A helical minibinder against a MarR family transcriptional regulator

A methionine in a loop, offering a flexible and greasy side chain, was the most distinctive residue of this site on a MarR family transcriptional regulator. Nearby, a helix close to the target's N-terminus presented a mixture of leucines and charged residues.

Target sequence: MPRDEELLFADHVGRFYAGHHGFPPMAGRLLGYLLICDPPQQTIDMLGEALMASRSAITGAVKLLESYGYVARTRRAGERFDRVGLRAEALEPRNAEAALFKEQAALLREGLAILPETQTAQRAALLELLALAEFFQVRLPQLMDEWREHRAALRAEGKLPELE

Starting binder sequence: SPSLEVLANAIEFIYADSEDYNKAGNGSVTRDELADIVRRVFGIADDATDVDDDLEAIIDRFLEYRRTGSKAAVEAFLAALRRLQDKLQ

A model of the two together, with the target as the first chain:
């Protein structure tokens, strides 16, 4: 059984993701536990026992987190069941996020093409959202490049260990 | 053993998750389903000791807490959890 502090941490993460990202309750709670669990790769049965939840609740949360790219399944040699753990890439924004802003911008342009010129307030709102989406489409990849340079500098200074 | 906060949070998270599922299936969480949640959280086997009155009290206090959000309802819910935890020791 996990320590009380580990379960409280999972609960805090669960509330954060539900409140800010609209995650279903168990998905955020599972994500929180996977951040600090030992071993870092766990079976569905281990997760159900640890989080006091049914197998079906855990499986549902895993499917959702897999679809968002937060977790991956692995199988150890000689084991009958997959293990679930955090995906290494989940620790940084992906090119897919920039692609989402590109898609959003295309949808906003489509809306502006339909919207009558007389609907000035709605047009102004769509134009602002479009400008924001186009800004992030360009700036978010640049910001992540700056982070990668900073991360490399921290590692070179010995202030940040390598990830495995 | 888990603290009352951990037990209460587990019940709340699992209930909310079940509530979302049942809305998609055209129903709400039943009292029997909520009893199953509480049994699982406390590690109570299906054929365990007579805990029916304790489960009923926890369910009543949890649903009142969900309905009102009042401090008194939260305290009554936690007290019911404590009674069952103490009984199982």
């Amino acid at each position: 059984m996990p320590r009380d502090e580990e379960l409280l941490f999972a609960d805090h993460v669960g509330r954060f993701y539900a409140g800010h990202h609209g995650f279903p309750p168990m998905a955020g709670r599972l994500l929180g536990y996977l951040l600090i669990c030992d071993p870092p790769q766990q079976t569905i049965d281990m997760l159900g026992e640890a989080l006091m939840a049914s197998r079906s609740a855990i499986t549902g949360a895993v499917k959702l987190l897999e679809s968002y790219g937060y977790v991956a399944r692995t199988r150890r040699a000689g084991e009958r069941f997959d293990r679930v753990g955090l995906r290494a890439e989940a620790l940084e924004p992906r090119n897919a996020e920039a692609a989402l802003f590109k898609e959003q911008a295309a949808l906003l342009r489509e809306g502006l093409a339909i919207l009558p010129e007389t609907q000035t307030a709605q047009r102004a709102a769509l134009l602002e959202l479009l400008a924001l989406a186009e800004f992030f489409q360009v700036r978010l990849p640049q910001l992540m490049d700056e982070w990668r340079e900073h991360r490399a500098a921290l590692r070179a200074e010995g202030k940040l260990p390598e990830l495995e | 053993s888990p603290s009352l906060e951990v037990l209460a949070n587990a019940i709340e998270f699992i209930y909310a998750d079940s509530e979302d599922y049942n809305k998609a299936g055209n129903g709400s969480v039943t009292r029997d389903e909520l009893a199953d949640i509480v049994r699982r959280v406390f590690g109570i086997a299906d054929d365990a000791t007579d805990v029916d009155d304790d489960l009923e009290a926890i369910i009543d206090r949890f649903l009142e807490y969900r309905r009102t959000g009042s401090k008194a309802a939260v305290e009554a819910f936690l007290a019911a959890l404590r009674r069952l935890q103490d009984k199982l020791q």

Every structure and outcome here reflected a computed view of the interface, not a laboratory measurement.

The 89-residue binder approached mainly through its first helix. Binder E5, V6 and N9 lay along the target helix bearing D4, L7, L8, D11 and R15, and binder F13, I14, A16 and D17 continued the interface toward target P25, M26 and A53. The loop methionine, target M52, met binder P2, R40 and V41. Each mutant was compared with the baseline, meaning the best design up to that point, which at first was the starting binder.

F13L, in the binder's first helix, weakened predicted binding to the target. The phenylalanine had rested among target D11, G14, R15, P25 and R29, whereas with leucine the binder could not be placed reliably. A glycine such as G14 leaves a hollow on a helix surface, and the broad ring probably filled it in a way that the smaller, branched leucine could not. F13 was kept.

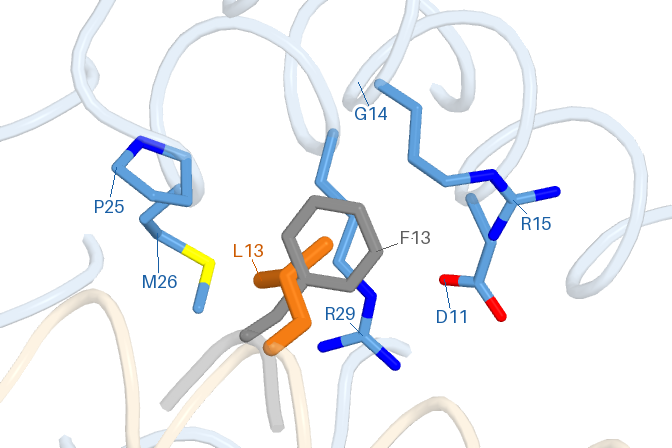
F13L is shown with the old side chain in gray, the new one in orange, and target D11, G14, R15, P25, M26 and R29 in blue. Only one of the repeated predictions is pictured each time, with dashes for its possible hydrogen bonds; only those that persist from model to model count as bonds in the text.

With Q85F, in the binder's fourth helix, predicted affinity stayed about level with the baseline. Neither glutamine nor phenylalanine made a lasting contact with the target, so the added ring apparently had nothing to bury itself against. Binder P2 lost its contact with target M52, at no evident cost. The substitution was not carried forward.

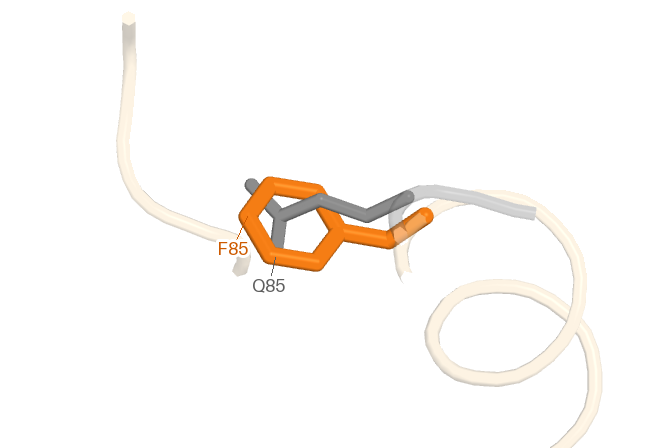
Q85F is shown with no target residue near enough to draw.

Introduced into the baseline, D17K produced a large loss in predicted binding. The aspartate, in the first helix, had sat against target M26, and the lysine mutant had no dependable binding arrangement. M26 lay near the start of a target helix, where exposed backbone NH groups generally suit a short acidic side chain. A long, positive one may have been mismatched in both size and charge, and D17 stayed.

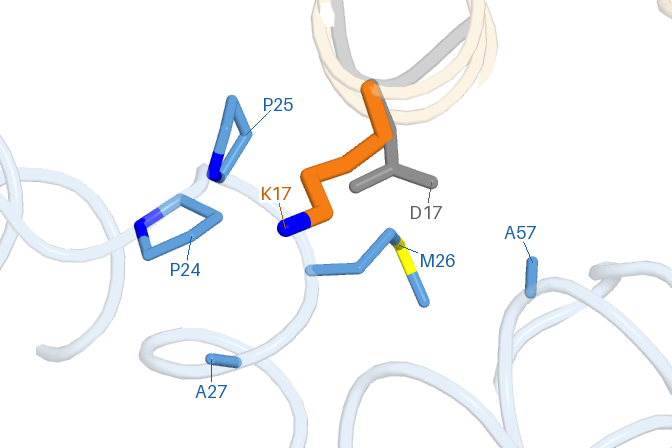
D17K is laid onto the earlier design's pose, beside target P24, P25, M26, A27 and A57.

The next mutant, P2R in the binder's N-terminal loop, was a predicted improvement on the baseline. Proline had leaned on target M52. Arginine instead formed a salt bridge with target D4, donated a hydrogen bond to the backbone of the target's own P2, and lay against target L7. Binder A10 also gained a contact with M52. Arginine seemed to suit this corner because its charged tip served the polar groups while its long stem covered the leucine. The P2R mutant became the baseline.

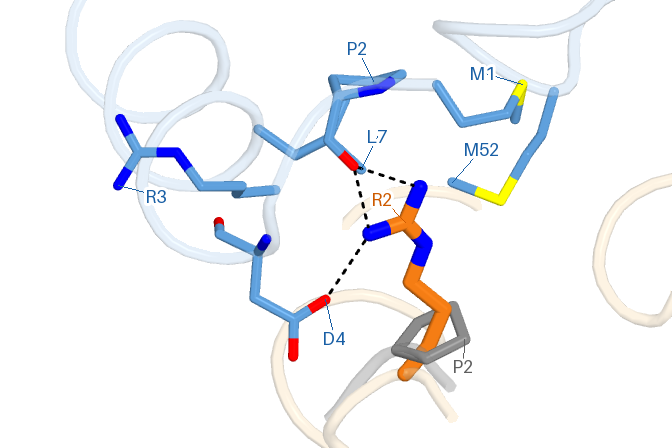
Binder P2R is shown with target M1, P2, R3, D4, L7 and M52.

Carrying E12D, the binder was essentially unchanged in modelled binding. This first-helix position held no persistent target contact with either acid, so shortening the side chain apparently removed little of use. The baseline kept E12.

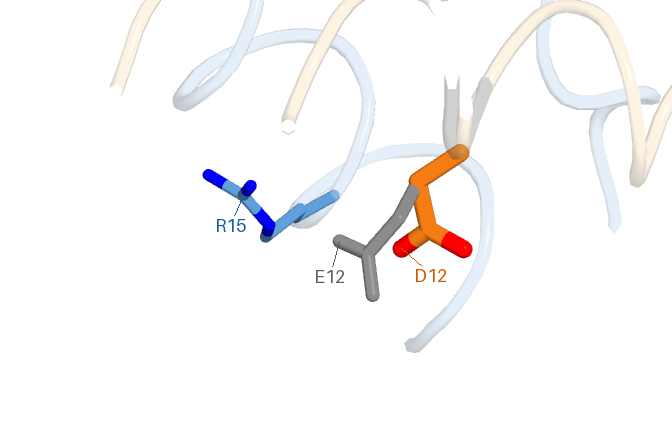
E12D is shown beside target R15.

S3A, in the binder's N-terminal loop, greatly weakened predicted binding. The serine had made a backbone hydrogen bond with target D4, which the alanine only grazed. Next door, binder R2 lost its salt bridge, its hydrogen bond and its contact with target L7, settling against target L8 instead. Serine often caps the start of a helix, so its hydroxyl may have held this segment in the shape that presented both residues to the target. S3 was retained.

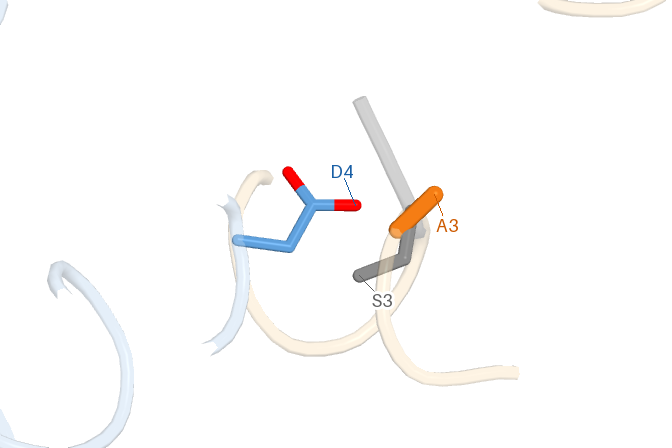
S3A is shown beside target D4.

With E12I, computed affinity remained close to that of the baseline. Isoleucine, like the glutamate before it, found no steady partner on the target. The hydrogen bond from binder N9 to target R15 disappeared, but neither that nor the missing charge had a clear effect. The substitution was set aside.

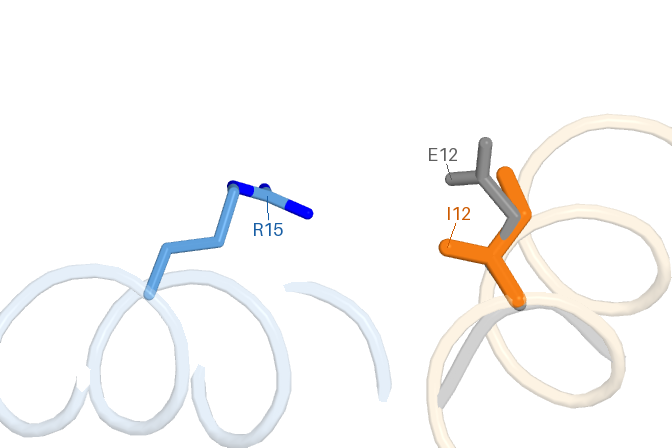
E12I is shown with target R15.

Placed in the baseline, R2I caused a large drop in predicted binding. The arginine's salt bridge to target D4, hydrogen bond to target P2 and packing against target L7 gave way to glancing contacts with target M1, D4 and M52. Isoleucine had no polar tip, and its short, branched shape apparently supplied little packing in exchange. R2 stayed.

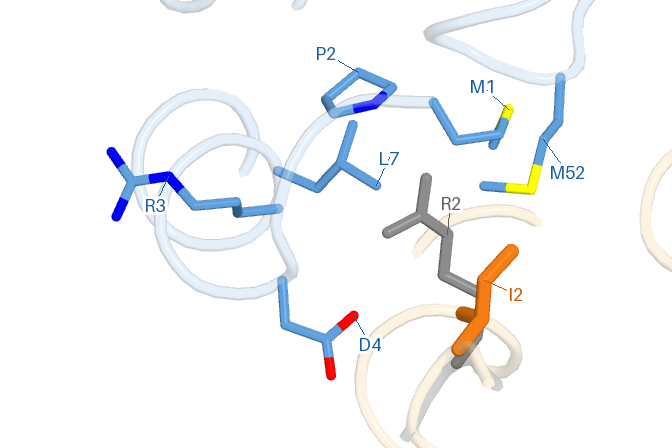
Binder R2I is shown among target M1, P2, R3, D4, L7 and M52.

R2L, at the same position, was a predicted step back from the baseline. Leucine did settle against target L7 and M52, which may explain why it cost less than isoleucine. It could form neither the salt bridge nor the hydrogen bond, however, suggesting that greasy contact replaced only part of what arginine offered. The baseline was unchanged.

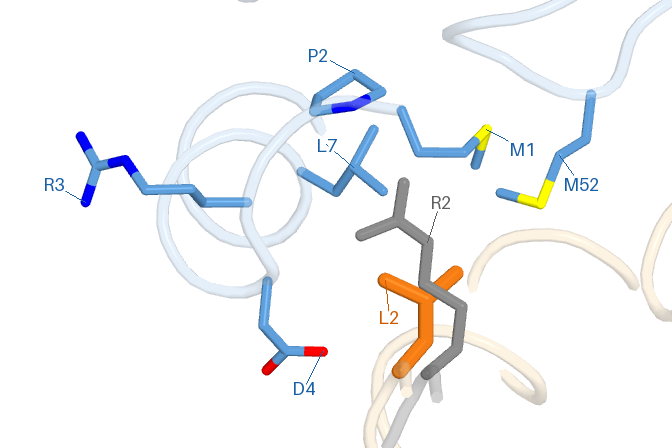
Binder R2L is shown with target M1, P2, R3, D4, L7 and M52.

Carrying S1T at its very N-terminus, the binder was predicted to bind about as well as the baseline. Serine and threonine each only brushed target D4, and the extra methyl group added no contact. S1 was kept.

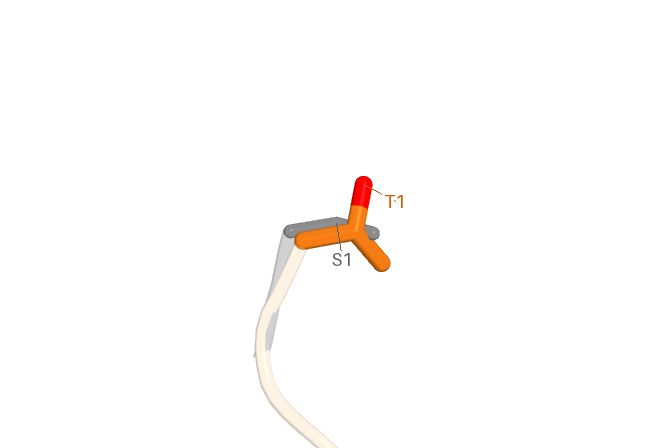
S1T is shown with no target residue within drawing range.

R40A, in the binder's second helix, weakened modelled binding. The arginine had stretched along target M52, A53 and S54, while alanine scarcely reached M52. No salt bridge had been involved, so the loss probably came from uncovering the loop: a long charged residue can also serve as a packing surface. R40 remained.

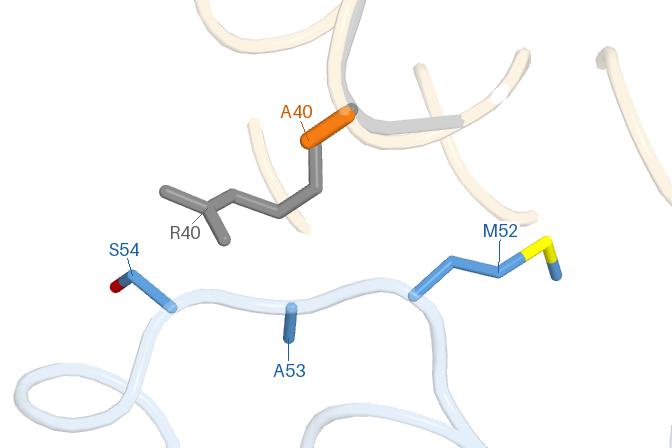
R40A is shown against target M52, A53 and S54.

With I14F, in the first helix, predicted affinity fell far below the baseline. Isoleucine had touched target A53, and phenylalanine reached target M26 and M52 as well. Yet binder A10 and V41 both lost their hold on M52. The ring may have acted as a wedge, making its own contacts at the expense of its neighbours' fit. It was not adopted.

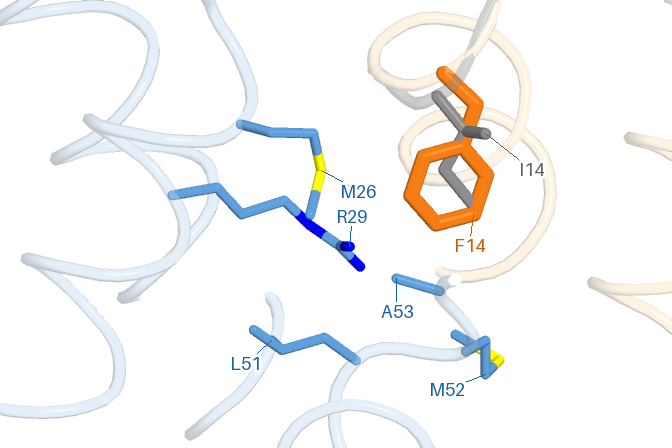
I14F is shown with target M26, R29, L51, M52 and A53.

Introduced into the baseline, D17W brought a large loss in computed binding. Where aspartate had fitted against target M26, tryptophan left the binder without a trustworthy placement, so no new contacts could be interpreted. Together with D17K, this suggested a need for a small side chain, a negative charge or both. D17 again stayed.

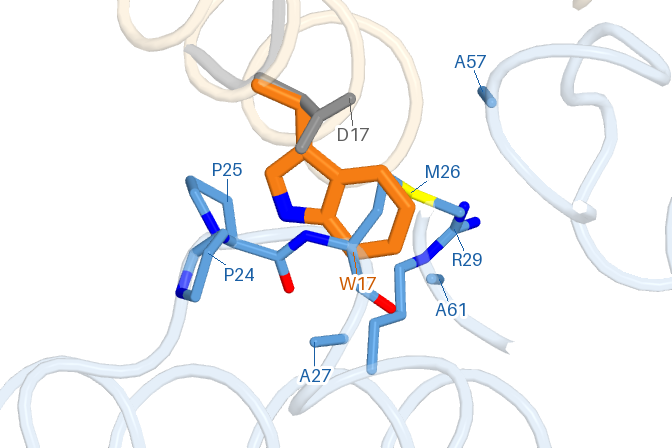
D17W is laid onto the earlier design's pose, near target P24, P25, M26, A27, R29, A57 and A61.

The mutant I14S was a predicted advance on the baseline. Isoleucine's packing on target A53 was replaced by only faint contact between serine and target M26, M52 and A53. The gains appeared elsewhere on the first helix, where binder F13 now reached target M26 and binder D17 reached target A57. Removing bulk plausibly let the helix seat more closely, a reading consistent with the result for phenylalanine. P2R/I14S became the baseline.

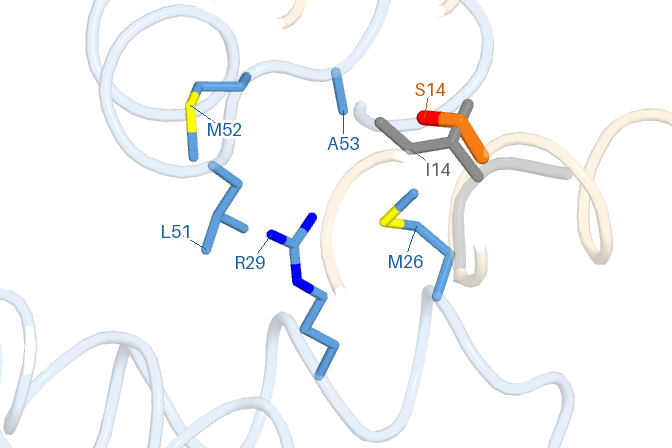
I14S is shown among target M26, R29, L51, M52 and A53.

Carrying V41N in its second helix, the binder was impaired in predicted binding. Valine had pressed against target M52, which asparagine hardly touched. A polar amide was probably a poorer partner for methionine than valine's methyl groups, and V41 was kept.

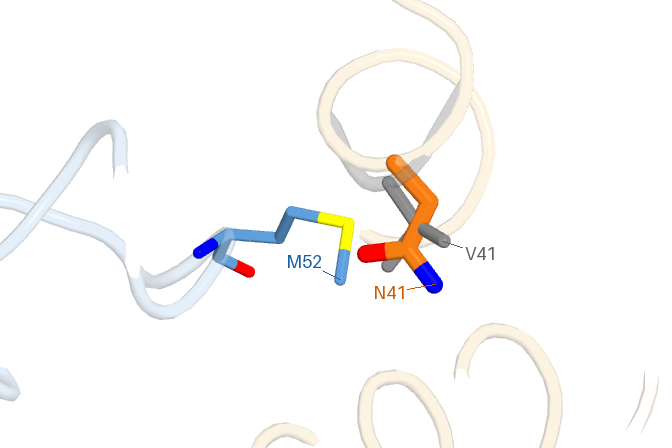
V41N is shown beside target M52.

D20Y, farther along the first helix, left predicted binding about unchanged. Aspartate had only skimmed target P25, whereas tyrosine lay against target P24 and P25. Binder Y21 also met P24, and binder D17 gained contact with P25 and a hydrogen bond to the backbone of target M26. However, binder F13 lost target M26 and binder D17 lost target A57. The gains and losses seemingly cancelled, and the substitution was not carried forward.

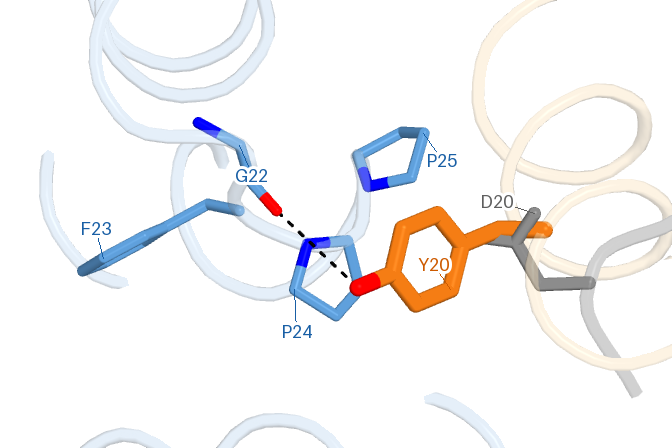
D20Y is shown with target G22, F23, P24 and P25.

The best design overall was P2R/I14S, which had a confidently modelled interface and was predicted to bind far better than the starting binder.

Final binder sequence: SRSLEVLANAIEFSYADSEDYNKAGNGSVTRDELADIVRRVFGIADDATDVDDDLEAIIDRFLEYRRTGSKAAVEAFLAALRRLQDKLQ

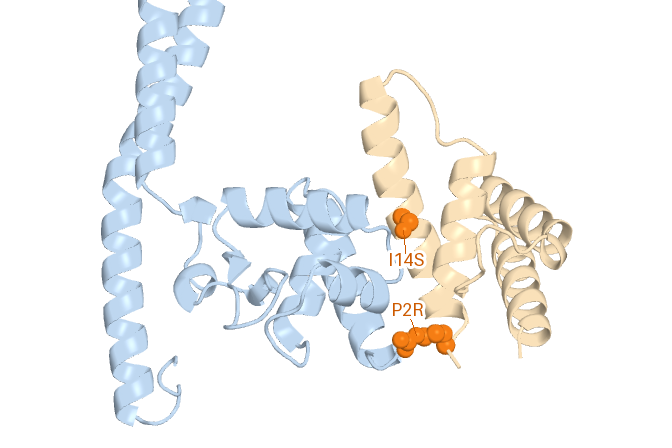
The whole final complex is shown with the target in pale blue, the binder in pale orange, and the side chains of P2R/I14S as orange spheres.

At the target's N-terminal end, the predictions favored an arginine at binder position 2 to engage target P2, D4 and L7, supported by serine at position 3. Along the first helix, they favored the aromatic F13 over target G14, a small residue such as serine at position 14, and the short, acidic D17 beside target M26. Over the target's M52 loop, they favored the long R40 and the nonpolar V41. Binder E5, V6, N9 and A10 also lined the interface but were never varied. Binder positions 1, 12, 20 and 85 tolerated the substitutions tried, although E12 formed a salt bridge with target R15 in the final model and was not retested there.

The changes to avoid, by these predictions, were a purely hydrophobic residue at binder position 2, loss of the hydroxyl at 3, trimming at 13 or 40, added bulk at 14, a large or positive side chain at 17, and a polar amide at 41.